Researcher: The target is an HTH hxlR-type domain-containing protein from Candidatus Marsarchaeota group 2: MEPNLRISKTVFSKWSIEILVVLYTYKSARFSEIQRVLPQLSSRILSLKLKSLERIGLIKRVVSRTRPPSTRYQLTDEGLIIVKMGDPVFLYLGLTKHFYHNILSTHPTEA

The starting minibinder is: PNEEQKAILERLFKKHSPGEVEAFVDNFAREALAMAEDEADDPELREAIRELRDNFDFMRDYIRERMAQ

In silico complex, binder last:
């Protein structure tokens, strides 16, 4: 994994922290399971965020060998260390902001 | 100290040099602390920042000790 400032920008972008925390909590989650925990996040945006986090190496997509195949998302070791290091602040932001996208989504658009 | 944190770092050492792991941890910690300090008036956030700093210090010290061996 290449350490750089792009990782921090992606981690602190909208929804990314919440997705990482969900994957830490569940260990392995299907797309629909992530969306159920984060119901304000559209499928399109969730897909884009998962691709972005995968591209920078913080999560991985695992496809089972079953029929039909199932796809699950998991933190990589890089993602795990990010969550373990940042957990106190991530928990604060999640609790205070109600997974802070709820707070961001109520953000005055007309102020 | 968290034994899980040690285990994760040891797995990272199998894939990356300790210097690369240190740079990764340091870059993230620096950015996270800077962003969190923008709202440092809340006592609960101040405590969370202190705990994040402690986690970073633990990881940095562990990585450096490993490098010295």

How does it sit?

Modeller: Its three helices cover the target's Asp77 to Tyr92 stretch. Helix 1 forms salt bridges with target Asp77, Glu78 and Lys84. Helix 2 meets a hydrophobic patch including target Phe12, Ile82 and Met85, and helix 3 runs from that methionine to Tyr92. All structures and binding effects here are computed and would need experimental confirmation.

Researcher: Binder Phe28 contacts target Val11, Phe12, Ile82 and Met85. Which binds more strongly, F28I or the starting design?

Modeller: The variant is predicted stronger and becomes the reference, our running best. Ile28 keeps target Ile82 and Met85, while binder Ala32 and Met35 reach target Phe90 and Leu93. The compact branched side chain may let helix 2 settle better.

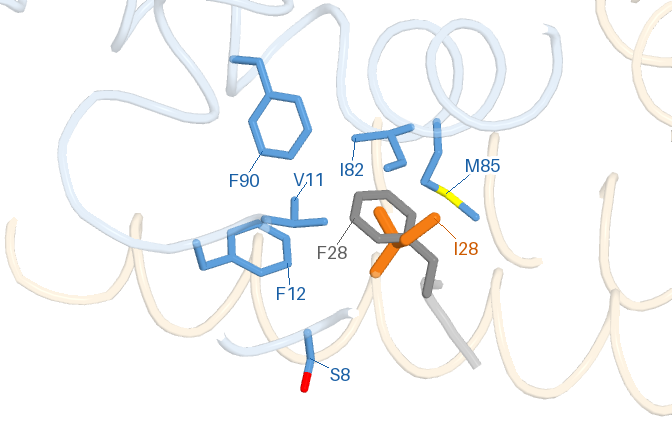
F28I near target Phe12, Ile82 and Met85, with the old side chain gray, the new orange and the target blue. Dashes in these pictures mark polar contacts in a single prediction; the text counts only contacts that most of the models share.

Researcher: Is I28L+M35I tolerated? Binder Met35 lies against target Phe12 and Leu93.

Modeller: No, predicted affinity falls sharply. Leu28 adds target Phe12, while Ile35 loses Leu93. Both edits stay hydrophobic, so shape probably matters, but either could be responsible.

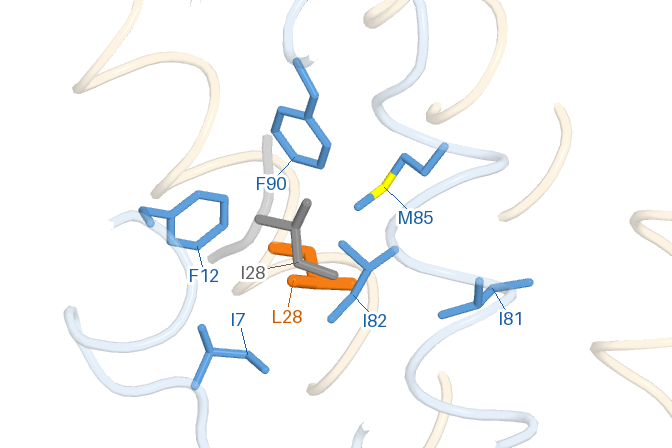
I28L near target Phe12, Ile82 and Met85.

Researcher: Binder Ala48 touches target Pro88 and Val89, and Phe56 touches Met85. Does A48L+F56Y impair binding?

Modeller: No, predicted binding is about level, so the reference stays. Leu48 trades target Val89 for Tyr92, and Tyr56 only grazes Met85. Gains and losses may cancel.

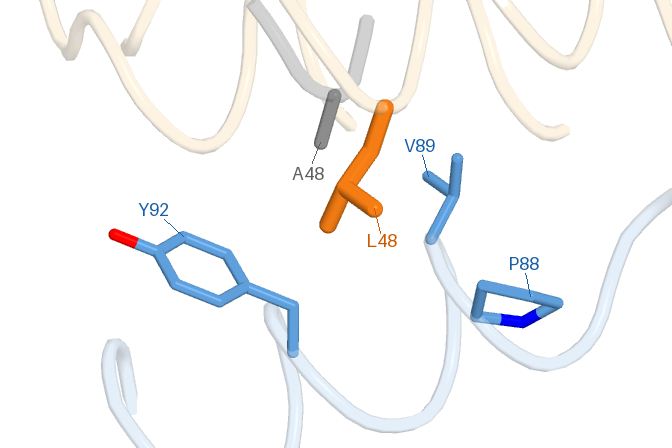
A48L near target Pro88, Val89 and Tyr92.

Researcher: Does Q5L+L45M improve or spoil binding? Binder Gln5 skims target Ile81 and Lys84, and Leu45 meets Tyr92.

Modeller: It improves predicted binding, and both edits carry forward. Leu5 rests against target Lys84, while flexible Met45 spans Val89, Tyr92 and Leu93. Extra nonpolar contact at either site could explain it.

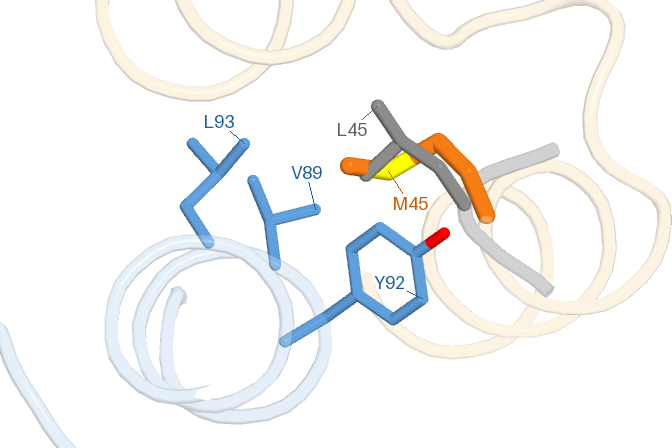
L45M near target Val89, Tyr92 and Leu93.

Researcher: How does L12F+I28E+E44Q+M59S rank? Binder Leu12 contacts target Asp77, Glu78 and Ile81, Ile28 contacts Ile82 and Met85, Glu44 meets Tyr92, and Met59 covers Ile81 and Met85.

Modeller: The reference is predicted far stronger, and the variant has no reliable placement. Putting a charge and a small polar group against hydrophobic surface is plausibly costly, though no edit is isolated.

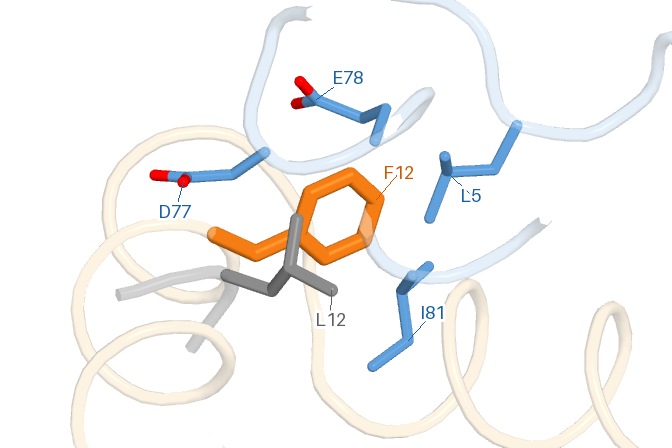
L12F overlaid on the earlier design's pose, near target Asp77, Glu78 and Ile81.

Researcher: Is I28K+M59L tolerated? Both original residues touch target Met85, with Ile28 also on Ile82 and Met59 on Ile81.

Modeller: No, predicted affinity drops. Leu59 keeps its partners, but Lys28 loses target Met85, and binder Asn55 loses its hydrogen bond to the target's Lys84 backbone. Charge in the hydrophobic patch is the likelier problem.

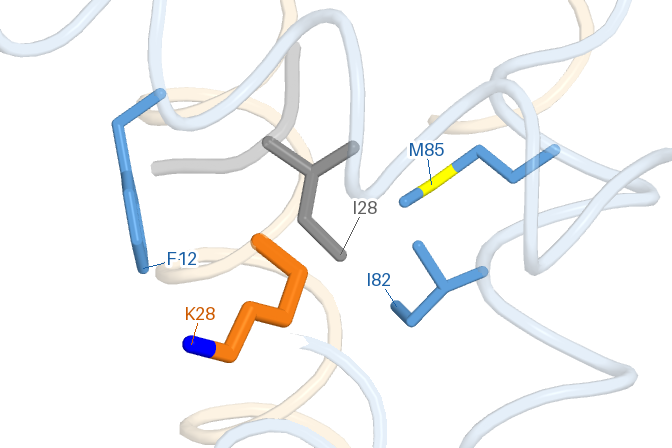
I28K near target Phe12, Ile82 and Met85.

Researcher: Binder Glu31 leans on target Phe12, and Ala32 on Phe90. Does E31G+A32L impair binding?

Modeller: No, predicted binding improves, giving a new reference. Gly31 hardly reaches target Phe12, while Leu32 contacts Phe12, Met85 and Phe90. Leucine may fill space that alanine leaves empty, though removing the glutamate could also help.

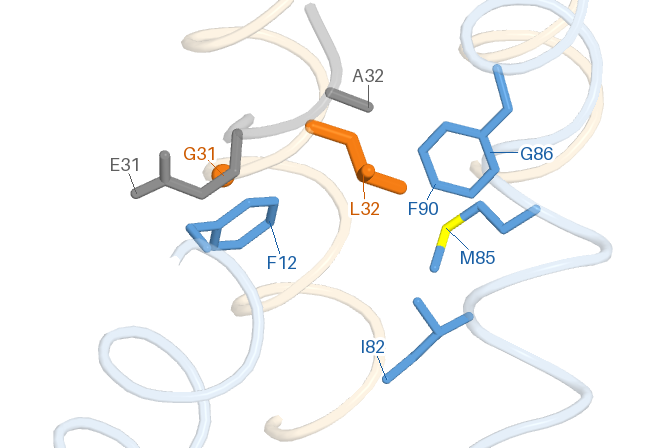
A32L and E31G near target Phe12, Met85 and Phe90.

Researcher: Does N27T+A29G+I49V+M59L help or hurt? Binder Asn27 hydrogen-bonds to target Ser8 and the Asn4 backbone. Ala29 brushes target Met85, Ile49 brushes Val89, and Met59 covers Ile81 and Met85.

Modeller: It is predicted to help, and all four are kept. Thr27 touches target Asn4 without those hydrogen bonds, and the others keep their partners. The contacts don't explain the gain.

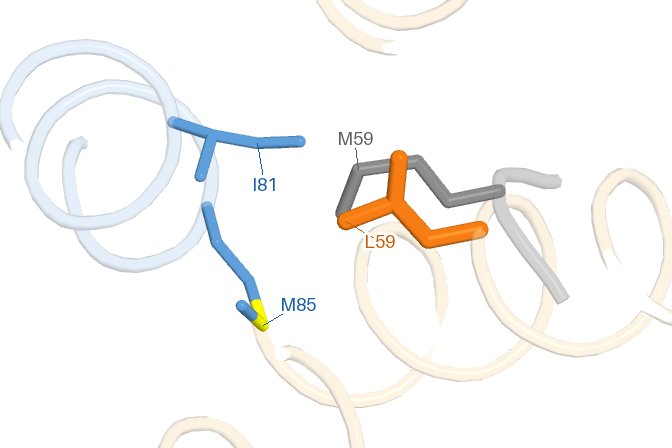
M59L near target Ile81 and Met85.

Researcher: Binder Glu44 sits against target Tyr92, and Glu51 against Pro88. Which is stronger, E44R+E51R or the reference?

Modeller: They look equivalent in the predictions, so the reference stands. Both arginines keep the same uncharged partners, suggesting that the sign of the charge matters little here.

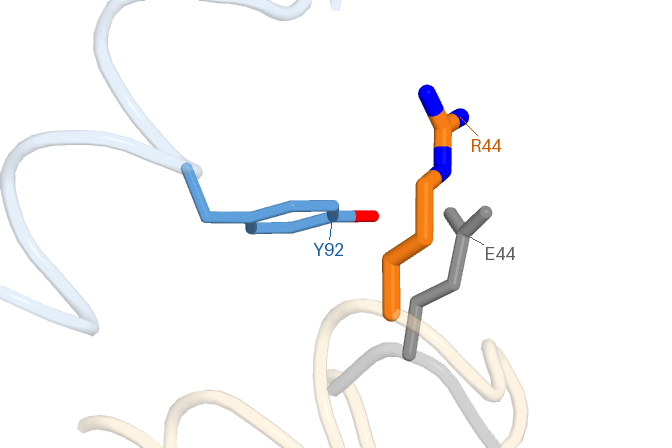
E44R beside target Tyr92.

Researcher: Is M45Y+L52V tolerated? Binder Met45 now contacts target Tyr92 and Leu93, and Leu52 contacts Met85 and Val89.

Modeller: Yes, with predicted affinity about unchanged, but it isn't adopted. Tyr45 meets target Val89 and Tyr92, and Val52 meets Gly86, Pro88 and Val89. This surface seems to accept different hydrophobic shapes.

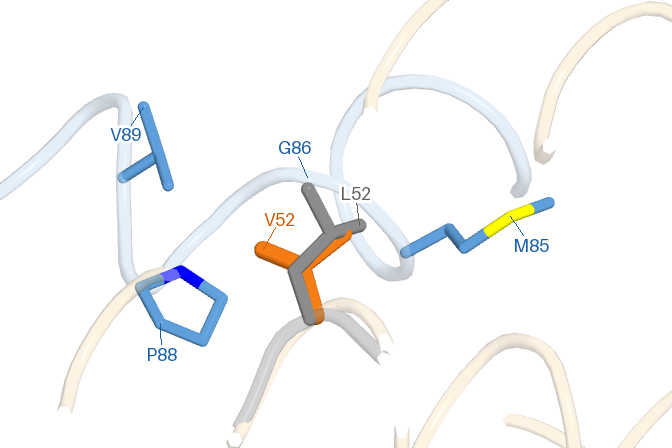
L52V near target Gly86, Pro88 and Val89.

Researcher: Does L12F+F24M+T27A+A48G impair binding? Binder Phe24 nestles among target Met1, Ile7, Leu58, Glu78, Ile81 and Ile82. Leu12 meets target Asp77, Glu78 and Ile81, Thr27 meets Asn4, and Ala48 meets Pro88 and Val89.

Modeller: Yes, severely, by prediction. Binder Phe12 and Ala27 keep their partners, but Met24 retains only target Glu78, and Gly48 makes scant contact. Losing the well-enclosed ring is a likely contributor.

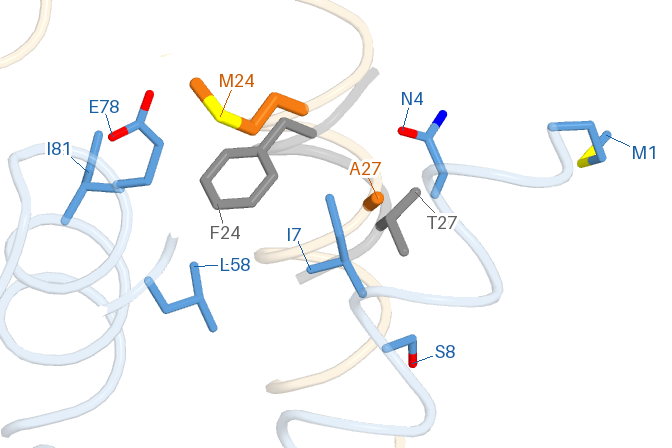
F24M and T27A near target Met1, Asn4, Ile7, Leu58, Glu78 and Ile81.

Researcher: Does V25F+L32Q+E44F+E51V improve or spoil binding? Binder Val25 grazes target Ile81 and Met85, Leu32 contacts Phe12, Met85 and Phe90, Glu44 meets Tyr92, and Glu51 meets Pro88.

Modeller: It spoils predicted binding badly. Phe25 gains target Met85 and Val51 keeps Pro88, but Phe44 has no stable partner. Gln32 hydrogen-bonds to the target's Ile82 backbone yet loses Met85 and Phe90, probably a poor exchange.

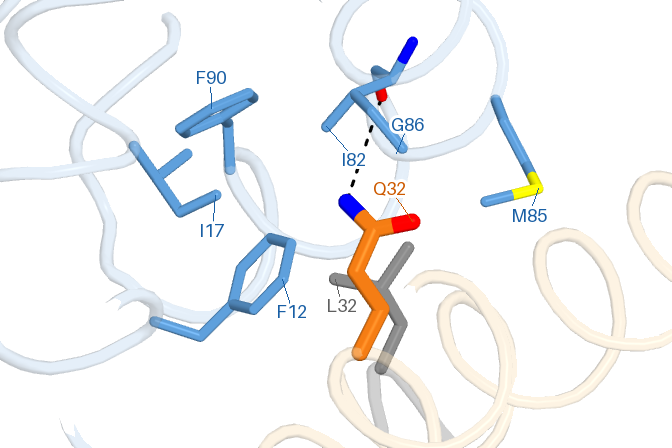
L32Q near target Phe12, Ile82, Met85 and Phe90.

Researcher: How does E4R+I8L+L32Q+E51D rank? Binder Glu4 forms a salt bridge with target Lys84, and Ile8 touches Asp77, Leu80, Ile81 and Lys84. Leu32 and Glu51 sit as before.

Modeller: The reference is predicted stronger. Arg4 forfeits the salt bridge, Leu8 loses target Asp77, and Asp51 keeps Pro88. Gln32 bonds to the target backbone at Ile82 and Gly86 but again loses Met85. The lost charge pair and the polar intrusion may both cost.

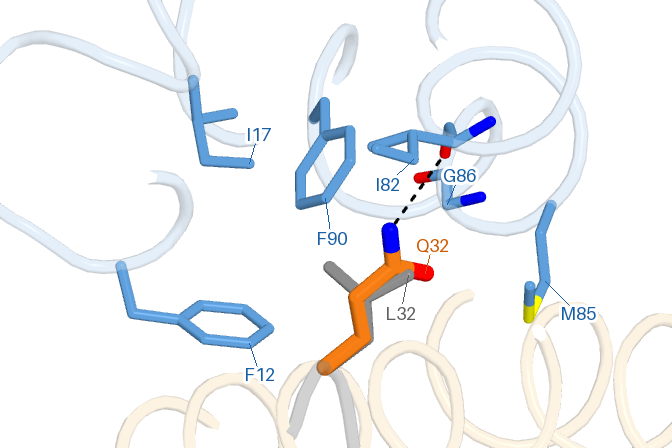
L32Q near target Phe12, Ile82, Gly86 and Phe90.

Researcher: Is E51Y+N55F tolerated? Binder Glu51 touches target Pro88, and Asn55 hydrogen-bonds to the backbone of target Lys84 and Met85.

Modeller: No, predicted affinity declines. Tyr51 finds no lasting contact, and Phe55 only skims target Met85. Phenylalanine cannot replace the amide's hydrogen bonds, which may explain the loss.

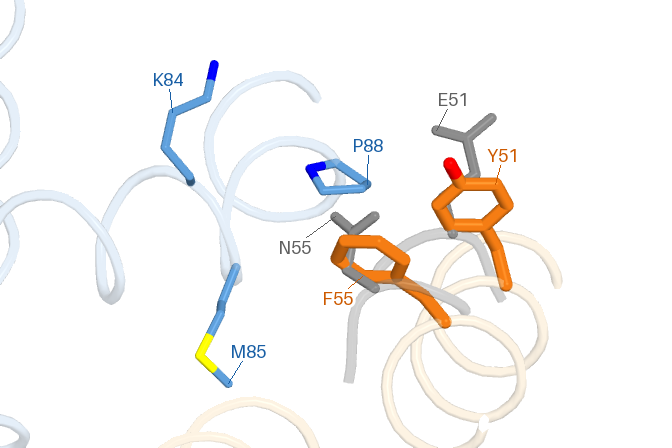
N55F and E51Y near target Lys84, Met85 and Pro88.

Researcher: Binder Ala23 just grazes target Asn4. Does A23R impair binding?

Modeller: No, predicted binding is left intact, and the reference stays. Arg23 has no consistent target partner, so it probably faces solvent.

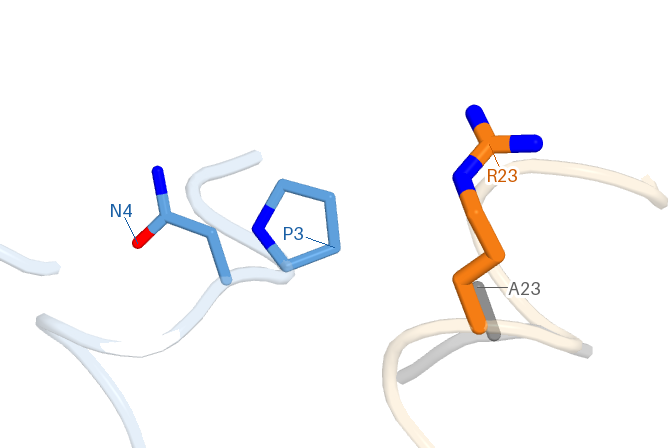
A23R near target Pro3 and Asn4.

Researcher: Does K15R+I28Y help or hurt? Binder Lys15 pairs with target Glu78, and Ile28 now contacts Val11, Ile82 and Met85.

Modeller: It is predicted to hurt. Arg15 preserves the salt bridge. Tyr28 spreads to target Ile7, Ser8 and Leu58 but leaves Met85, and binder Phe24 loses target Ile7. The ring may crowd the site, consistent with isoleucine outperforming phenylalanine.

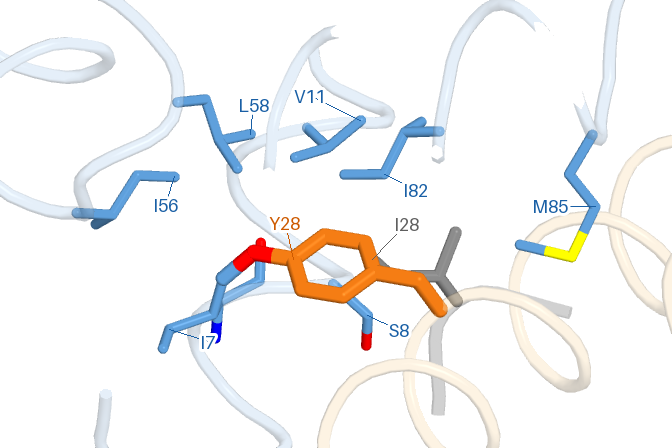
I28Y near target Ile7, Ser8, Val11, Leu58 and Ile82.

Researcher: Which is stronger, H16G+L32V+V49M+F56K or the reference? Binder His16 touches target Met1 and hydrogen-bonds to Glu78. Leu32 contacts target Phe12, Met85 and Phe90, Val49 brushes Val89, and Phe56 meets Met85.

Modeller: The reference, by a wide predicted margin. The variant has no dependable docking arrangement. Removing the histidine, shortening the leucine or placing charge beside target Met85 could each contribute.

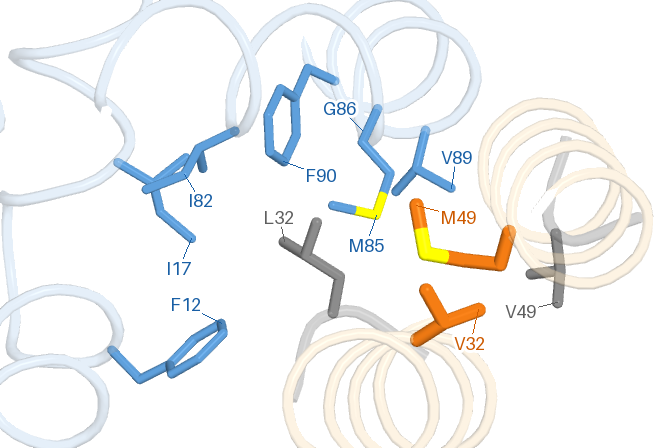
L32V and V49M overlaid on the earlier design's pose, near target Phe12, Met85, Val89 and Phe90.

Researcher: Is E4Q+L32K+M35A+F56Y tolerated? Binder Glu4 pairs with target Lys84, Met35 now touches Ile17, and Leu32 and Phe56 both contact Met85.

Modeller: No, predicted affinity falls steeply, and the variant's position is uncertain. Lysine in the hydrophobic patch is a plausible cause, alongside the loss of the salt bridge and the methionine.

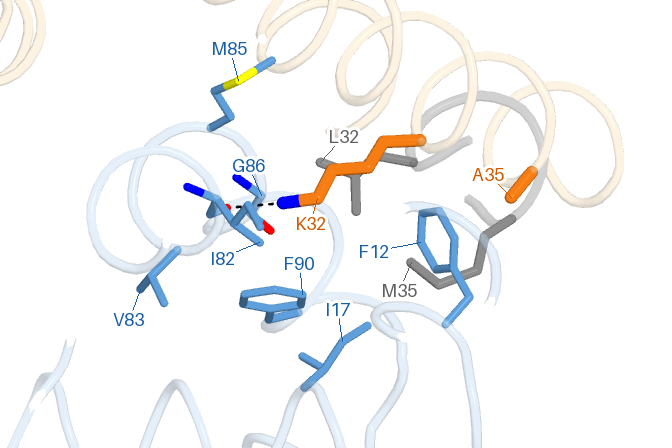
L32K and M35A near target Phe12, Ile17, Met85 and Phe90.

Researcher: Which design is best overall?

Modeller: The round 8 reference, carrying Q5L+N27T+F28I+A29G+E31G+A32L+L45M+I49V+M59L. It is predicted to bind far better than the start, with a confidently modelled interface: PNEELKAILERLFKKHSPGEVEAFVDTIGRGLLAMAEDEADDPEMREAVRELRDNFDFLRDYIRERMAQ

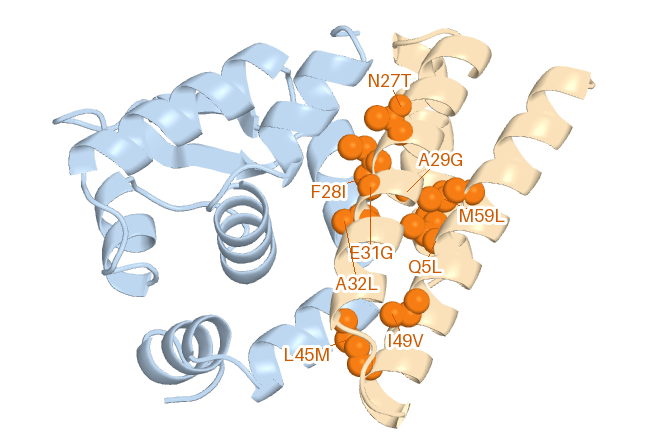
The final complex, with the target pale blue, the binder pale orange and side chains differing from the start as orange spheres.

Researcher: What does this target want from a binder?

Modeller: The predictions favor a well-fitted hydrophobic centre. Binder Phe24 supplies a ring among target Ile7, Leu58, Ile81 and Ile82, Ile28 a compact branch against Ile82 and Met85, and Leu32 the reach to Phe12 and Phe90. Binder Leu52, Phe56 and Leu59 surround target Met85, while a large hydrophobic residue at 45 covers Tyr92.

Around that centre, they favor keeping specific polar pairs: binder Glu4 with target Lys84, Arg11 with Asp77, Lys15 and His16 with Glu78, and Asn55 with the target backbone. Binder positions 23, 44 and 51 accept arginine without gain.

They disfavor charged or polar residues at binder positions 28 and 32, a ring at 28, and giving up Phe24 or Asn55. Most of that evidence comes from combined edits, so the preference for isoleucine over phenylalanine at 28 is the most directly supported.